# Designing a nanobody against an acyl-CoA thioesterase

The target is an acyl-CoA thioesterase from Lachnospiraceae: MTKEEIKARVESNGFAKHIGIEILEADQGHAAGRIVLAPIHGNPIGSIHGGCIFTLVDTIAGTAFVSTGKSCTTLSSNIDFLNAAIKSKVLTARAEPVRIGNHIAVFDVRVTDERNVLIARASVTFYVLNSK

The starting nanobody, numbered sequentially along its chain, is: QVQLQESGGGLVQAGGSLRLSCAASGNISNIYKYGWYRQAPGKEREFVAGIFSDGITVYADSVKGRFTISRDNAKNTVYLQMNSLKPEDTAVYYCAVEKTKRGRLTDVEPYWGQGTQVTVSS

Backbone model:
């Protein structure tokens, strides 16, 4: 994807834009994205909302799949929150293809912080829409 | 391969300042992030400060407001200005870089310097 296409994807996604998701790279089924954490991302106990981390995961996995030139809808996802992001300042999500079939595609996503702590790991399964 | 050379460590009294330098040489292509880490005796290595290739900086809470990370792209050198030093800042300070493997941000690998000792006396 070109930088213009990447920017347009974020700008057209109001929720991703609102929480400050940046797409850094997207090509050939791979994508990387980042969020600079702010108080709005926190929960009442000072950790980062699990839903915020999931939104980052879903956005970057979807971007990775779209970078192959196909469209999709999310079928399912599983996320493991492996470490609390209480001290984290920046989260980076990295999506890689596990399998891209004609009907189903699966992506792995890893989320690390600026300290290289593994915050979350996810699997995102997409239903492949018409791939003309 | 990238090579990292730290310098600027030493002994300083509490309240004093030091400036650490980390010069990157060899294969310096595709560096995504520079970082400073530290390790005190008997403790795990901890993150201190980082600067991304696009200039965004991040700091551990324990050093925010006292330490400043900066980069000189022409010299491939990153600096850590340490002000208002405390005895608890005593540690070996390590420079680290994250480089992309095959030019892809989803495939990164860390590289470490040898470390430089900082000792803050009370």
């Amino acid at each position: 994807m070109t930088k213009e296409e990447i920017k347009a994807r974020v700008e057209s996604n109001g929720f991703a834009k609102h929480i400050g998701i940046e797409i850094l790279e997207a090509d050939q089924g791979h994508a990387a994205g980042r969020i600079v954490l702010a108080p709005i991302h926190g929960n009442p106990i000072g950790s980062i909302h699990g839903g915020c981390i999931f939104t980052l995961v879903d956005t970057i996995a979807g971007t990775a799949f779209v970078s192959t030139g196909k469209s999709c809808t999310t079928l399912s996802s599983n996320i493991d929150f492996l470490n609390a992001a209480i001290k984290s300042k920046v989260l980076t999500a990295r999506a890689e293809p596990v399998r891209i079939g004609n009907h189903i595609a699966v992506f792995d996503v890893r989320v690390t912080d600026e300290r290289n702590v593994l915050i979350a790991r996810a699997s995102v399964t997409f239903y492949v829409l018409n791939s003309k | 391969q990238v090579q990292l050379q730290e310098s600027g460590g030493g002994l300083v009294q509490a309240g004093g300042s030091l400036r650490l330098s980390c010069a990157a040489s060899g294969n310096i292509s595709n560096i995504y992030k520079y970082g400073w880490y530290r390790q005190a005796p008997g403790k795990e290595r901890e993150f201190v400060a980082g600067i991304f290739s696009d200039g965004i900086t991040v700091y551990a809470d324990s050093v925010k407001g006292r330490f400043t990370i900066s980069r000189d792209n022409a010299k491939n050198t990153v600096y850590l200005q340490m002000n208002s030093l405390k005895p608890e800042d005593t540690a070996v300070y390590y420079c680290a870089v994250e480089k992309t493997k095959r030019g892809r941000l989803t495939d990164v690998e860390p590289y470490w310097g040898q470390g430089t000792q900082v000792t803050v006396s009370s």

All structures and binding effects here are model predictions, and experiments might show something different.

## Design 1

The first replacement is tyrosine 32 to arginine in the binder's CDR1, where the ring rests against target Leu24. In this model, it appears to leave the binder worse at binding the target. The variant cannot be placed reliably, but a charged, flexible side chain is plausibly a poor partner for leucine. The starting design remains the incumbent.

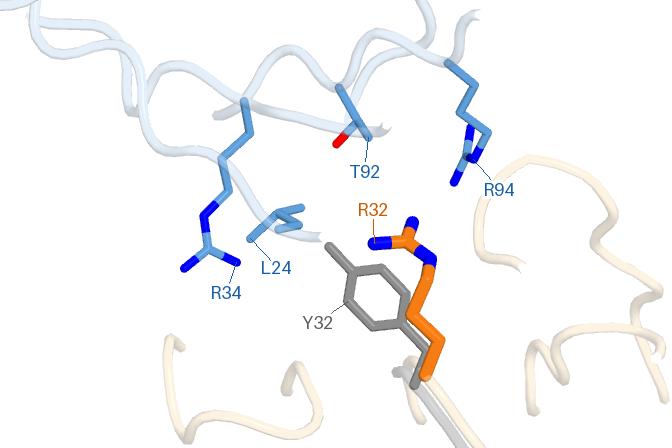
Tyrosine 32 to arginine near target Leu24, with the old side chain gray, the new one orange and target residues blue. Dashes in these pictures mark polar contacts in a single prediction; the text counts only contacts that most of the models share.

## Design 2

Leucine 105 to proline alters a CDR3 residue that nestles against target Leu24, Glu25 and Ala32 and makes backbone hydrogen bonds to Glu25 and Arg94. The variant is predicted to bind the target worse and is dropped. No dependable pose emerges. Proline lacks leucine's reach and its backbone NH, so both packing and hydrogen bonding could suffer.

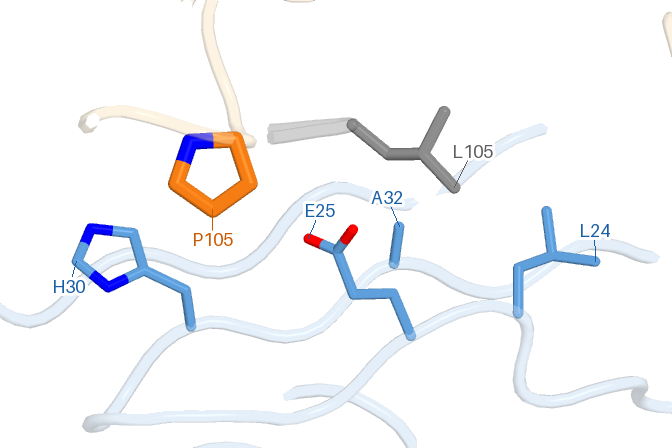
Leucine 105 to proline, laid onto the earlier pose beside target Leu24, Glu25 and Ala32.

## Design 3

In the binder's CDR2, aspartate 54 to tyrosine replaces the salt-bridge partner of target Arg34. This appears to impair predicted binding, so the aspartate stays. The variant's position is uncertain, but a bulky neutral ring presumably cannot make up for the lost charge pairing.

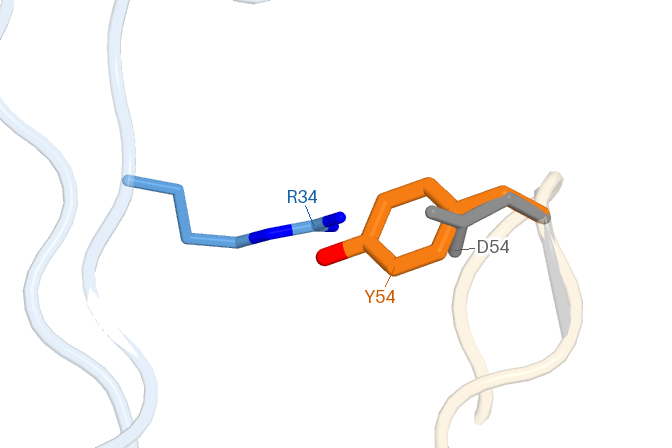
Aspartate 54 to tyrosine, laid onto the earlier pose beside target Arg34.

## Design 4

The binder is altered by leucine 105 to methionine, again at the contact with target Leu24, Glu25 and Ala32. Its predicted grip loosens, and the incumbent stands. The model finds no convincing arrangement. Methionine is hydrophobic and keeps the backbone NH, which suggests that leucine's branched shape matters too.

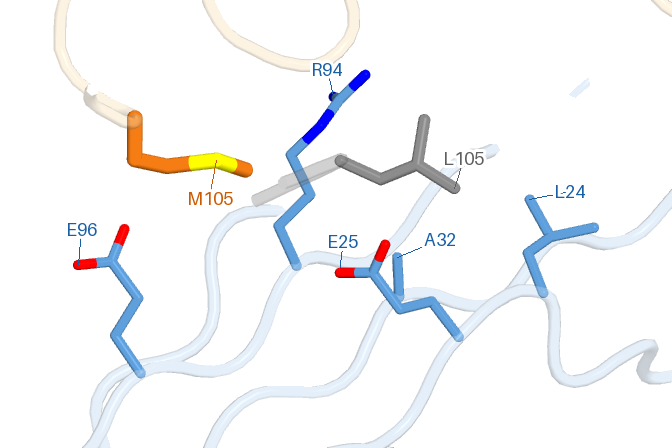
Leucine 105 to methionine, laid onto the earlier pose near target Leu24, Glu25, Ala32 and Arg94.

## Design 5

Phenylalanine 52 to tyrosine adds a hydroxyl to a CDR2 ring lying against target Val90. In this model, it appears to leave the binder better at binding the target, and this design becomes the incumbent. Tyr52 keeps the Val90 contact and shows no new hydrogen bond, so the contacts do not explain the gain.

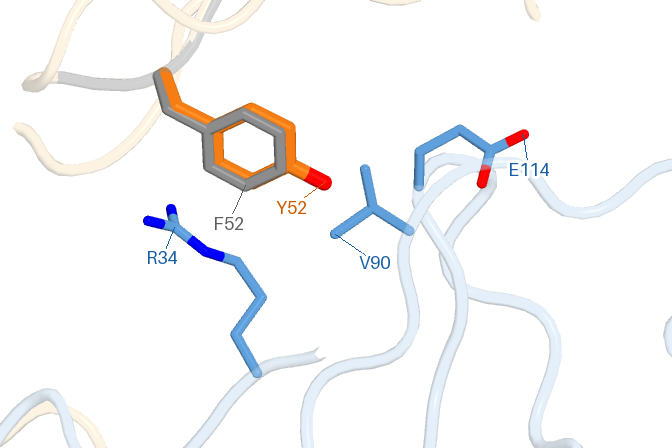
Phenylalanine 52 to tyrosine near target Arg34, Val90 and Glu114.

## Design 6

Isoleucine 56 to leucine changes a CDR2 residue that only grazes target Arg34 and Val36. The variant is predicted to bind better, and it takes over as incumbent, carrying Tyr52 along. Leu56 now sits firmly against both target residues. Moving the branch one carbon outward seems to fit the valine and arginine's hydrocarbon stem more snugly.

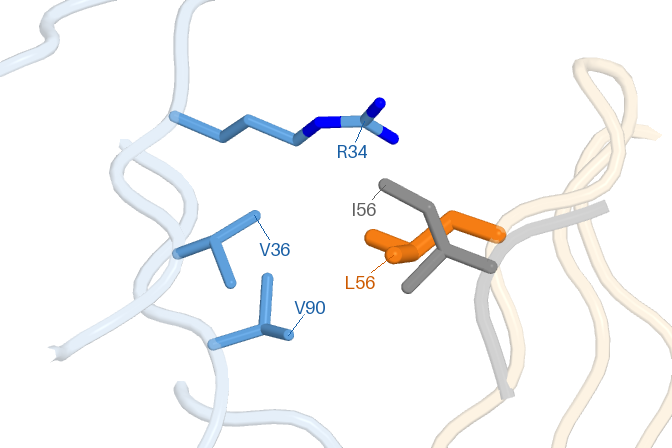
Isoleucine 56 to leucine near target Arg34, Val36 and Val90.

## Design 7

Proline 110 to glutamate changes a CDR3 residue with no lasting target contact. It appears to have essentially no effect on predicted binding and is not kept. Binder Glu110 and Lys33 gain hydrogen bonds to target Asn116, while binder Tyr37 loses its own. Binder Thr106 trades packing against target His30 and Ala31 for a hydrogen bond to His30. The gains and losses may simply cancel.

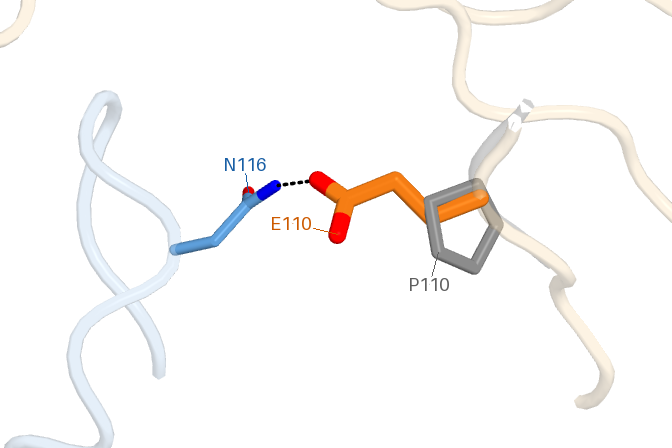
Proline 110 to glutamate beside target Asn116.

## Design 8

The binder is altered by glutamate 98 to glutamine, at a CDR3 position that forms a salt bridge with target Arg94 and a hydrogen bond with Asn116. Its predicted grip loosens greatly, so the incumbent stays.

Gln98 still bonds to Asn116, but the salt bridge disappears and the binder shifts. Binder Tyr37, Arg104 and Leu105 lose contacts with target Asn116, Gln28 and Leu24, respectively. Since glutamine nearly matches glutamate in size, the missing charge is the likely cause.

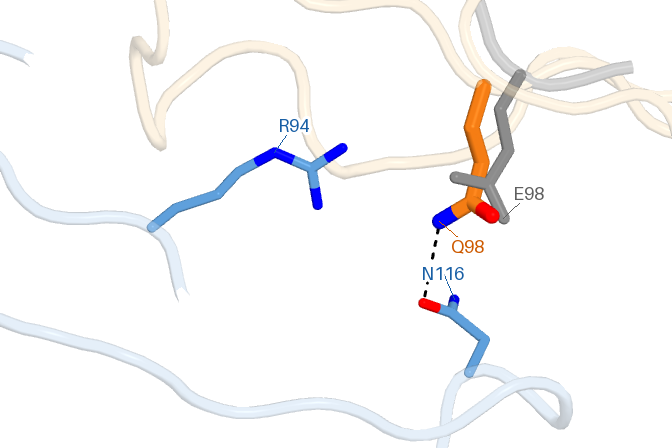
Glutamate 98 to glutamine near target Arg94 and Asn116.

## Design 9

Two replacements come together: lysine 33 to asparagine and arginine 104 to glutamine. Binder Lys33, in CDR1, hydrogen-bonds to the backbone of target Glu114, while Arg104, in CDR3, bonds to target Gln28 and leans on His30. In this model, the pair appears to leave the binder far worse at binding, and neither is kept. No pose is trustworthy. Shorter, neutral side chains may fall short of these partners, though either replacement could be responsible.

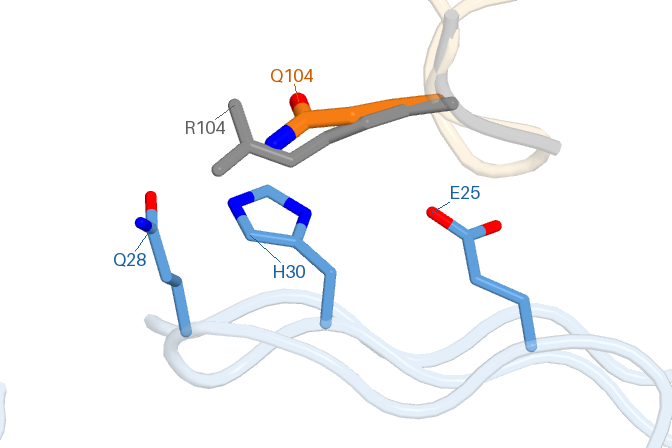
Arginine 104 to glutamine near target Glu25, Gln28 and His30.

## Design 10

Leucine 105 to tyrosine accompanies valine 108 to tyrosine, both in CDR3. Binder Leu105 occupies the patch around target Leu24, Glu25 and Ala32, whereas Val108 just brushes target Arg94. The variant is expected to bind worse and is set aside.

The binder moves. Tyr105 now rests on target Glu96, and Tyr108 bonds to Glu96 while pressing against it and target Arg110. Other contacts form too, but binder Tyr37 and Glu98 both lose target Asn116. The rings may be too large for the original fit, although their effects cannot be separated.

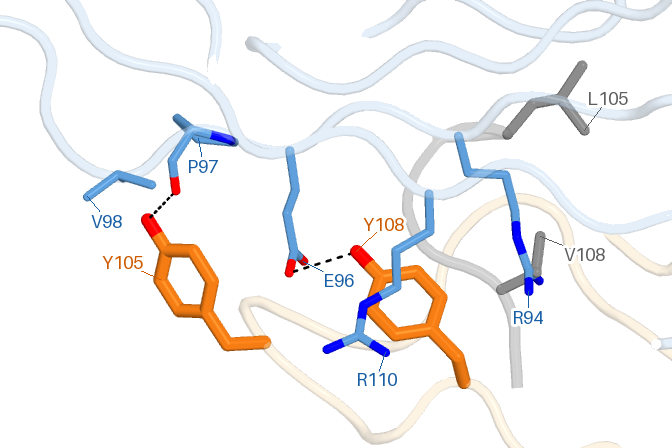
Leucine 105 to tyrosine and valine 108 to tyrosine, with the old binder laid onto the new pose near target Arg94, Glu96 and Arg110.

## Design 11

Valine 58 to methionine lengthens a CDR2 side chain tucked against target Lys89 and Glu114. It appears to impair predicted binding severely, and valine is retained. Without a reliable pose the reason is tentative, but a space suited to compact valine may not admit methionine.

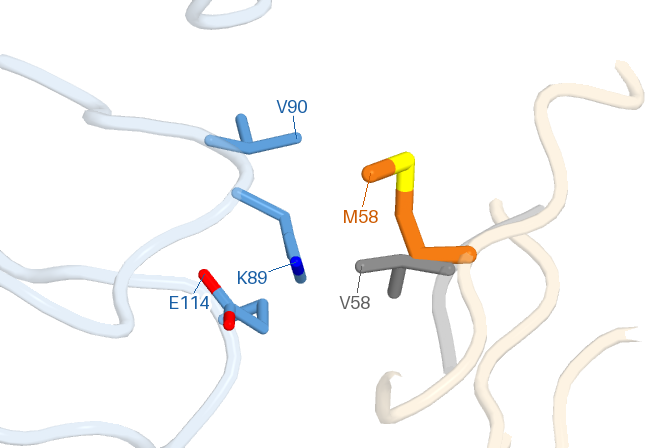
Valine 58 to methionine near target Lys89, Val90 and Glu114.

## Design 12

The binder is altered by glutamate 98 to glycine and arginine 104 to histidine. The old residues engage target Arg94 and Asn116, and Gln28 and His30, respectively. The predicted grip loosens sharply, and the incumbent holds. The model cannot settle on a placement. Losing the charge at 98 could suffice, as design 8 suggests, so this says little about histidine at 104.

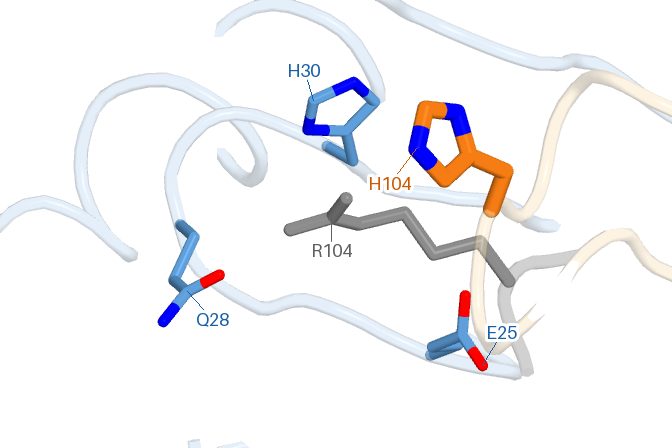
Arginine 104 to histidine, laid onto the earlier pose near target Glu25, Gln28 and His30.

## Design 13

Tyrosine 32 to phenylalanine is paired with valine 108 to leucine. The binder's Tyr32 lies against target Leu24, and Val108 skims target Arg94. In this model, the pair appears to leave the binder better at binding, and both join Tyr52 and Leu56 in the new incumbent.

Phe32 stays on Leu24, and Leu108 still hardly reaches Arg94. Binder Tyr52 registers packing against target Val90, while Thr106 loses target Ala31. A less polar ring may suit Leu24, but the contacts offer no clear explanation, and neither replacement can be credited alone.

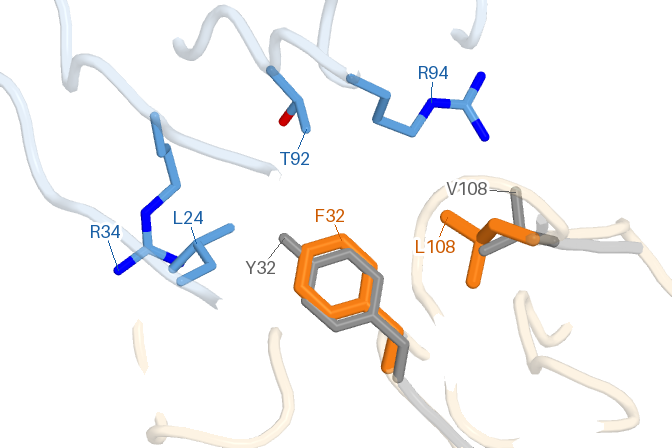
Tyrosine 32 to phenylalanine and valine 108 to leucine, with target Leu24, Arg34, Thr92 and Arg94.

## Design 14

Phenylalanine 32 to tyrosine comes with leucine 105 to phenylalanine. Both old residues touch target Leu24, and Leu105 also engages Glu25, Ala32 and Arg94. The variant is predicted to bind worse, leaving the incumbent in place.

The binder repositions. Tyr32 keeps Leu24 and adds packing and a hydrogen bond with target Thr92, and binder Glu98 regains a salt bridge to Arg94 that the incumbent lacks. However, Phe105 only grazes target Arg110, and binder Leu56 comes away from Arg34 and Val36. Poor fit at 105 would agree with earlier designs, though the reversal at 32 may contribute.

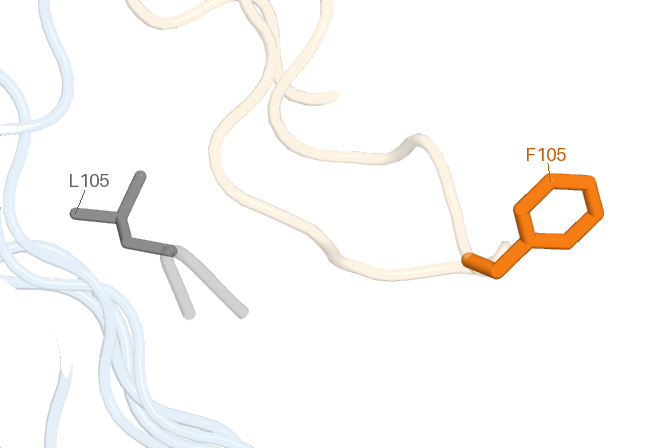
Leucine 105 to phenylalanine, with the old binder laid onto the new pose and no target residue close enough to draw.

## Design 15

Threonine 100 to proline changes a CDR3 residue that makes no consistent target contact. It appears to leave predicted binding about the same and is not carried forward. Pro100 also stays clear of the target, and the loop seems to tolerate its rigidity.

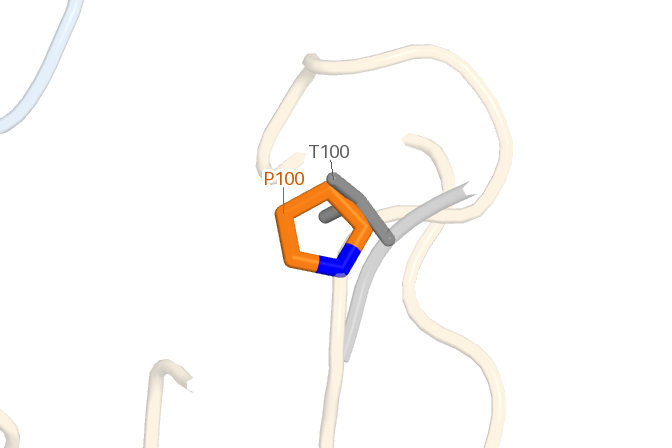
Threonine 100 to proline, with no target residue close enough to draw.

## Design 16

The binder is again altered by glutamate 98 to glutamine, this time in an incumbent where Glu98 shows only the hydrogen bond to target Asn116. Its predicted grip loosens greatly, and glutamate stays. No credible pose is found. The charge seems to matter even without a steady salt bridge, perhaps through longer-range attraction to target Arg94.

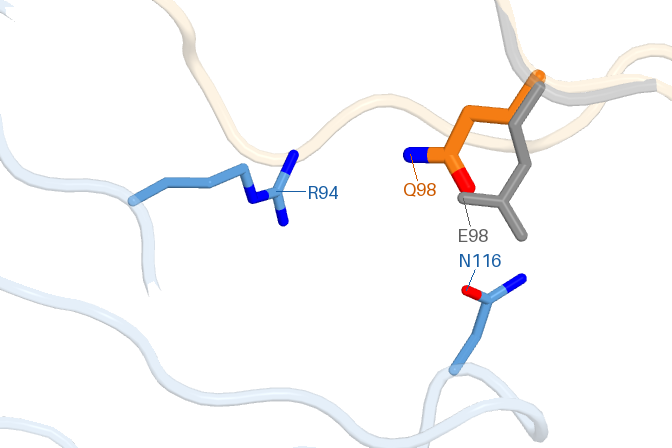
Glutamate 98 to glutamine, laid onto the earlier pose near target Arg94 and Asn116.

## Design 17

Aspartate 54 to isoleucine replaces a binder residue that pairs with target Arg34 but also lies near the like-charged target Glu22. In this model, it appears to leave the binder far worse at binding, and it is discarded. The pose is unresolved. Together with design 3, this suggests that attraction to Arg34 outweighs any repulsion from Glu22.

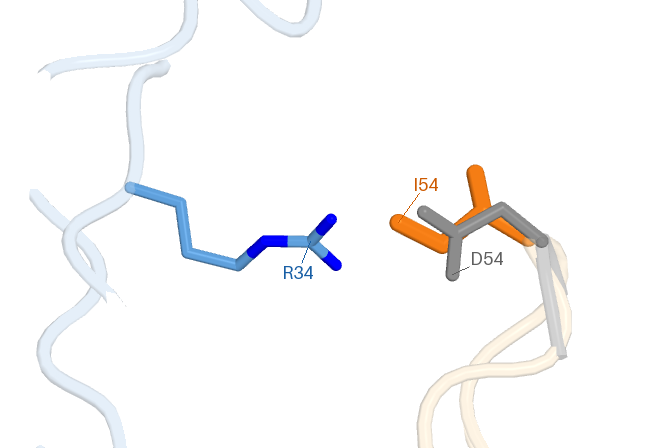
Aspartate 54 to isoleucine, laid onto the earlier pose beside target Arg34.

## What the target wants from a binder

The best overall is design 13: QVQLQESGGGLVQAGGSLRLSCAASGNISNIFKYGWYRQAPGKEREFVAGIYSDGLTVYADSVKGRFTISRDNAKNTVYLQMNSLKPEDTAVYYCAVEKTKRGRLTDLEPYWGQGTQVTVSS

It differs from the start at Phe32, Tyr52, Leu56 and Leu108. It is predicted to bind far better, with moderate confidence in the modelled interface.

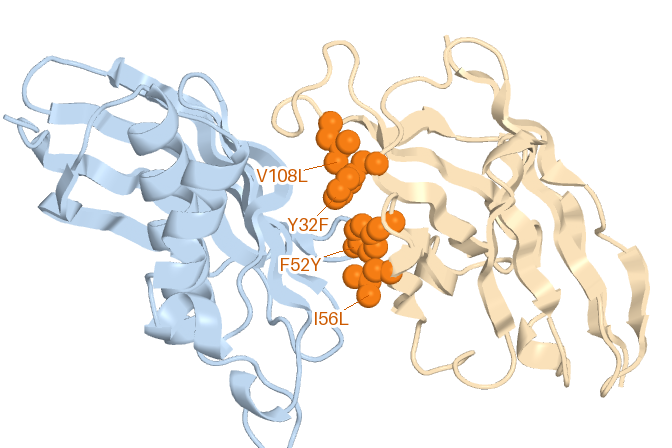
The final complex, with the target pale blue, the binder pale orange and the side chains that differ from the start as orange spheres.

The predictions favor acidic side chains at two binder positions: Asp54 facing target Arg34, and Glu98 near target Asn116 and Arg94. They also favor closely fitted hydrophobic groups: Leu105 against target Leu24, Glu25 and Ala32, Leu56 against Arg34 and Val36, and compact Val58 against Lys89, Val90 and Glu114. Aromatic rings suit positions 32 and 52, over target Leu24 and Val90. Tyrosine is preferred at 52, while phenylalanine at 32 is supported only in combination with Leu108.

Binder Lys33 and Arg104 seem worth keeping for their hydrogen bonds to target Glu114 and Gln28, though neither is tested alone. The framework is untested but also makes contacts, with Tyr37 on target Asn116, Phe47 on Glu114 and Arg115, and Asp61 on Lys89. Binder positions 100 and 110 tolerate the replacements tried.

The predictions argue against neutralizing either acid, putting arginine at 32, lengthening Val58 or reshaping Leu105. New contacts bring no predicted benefit in the designs where they displace established ones.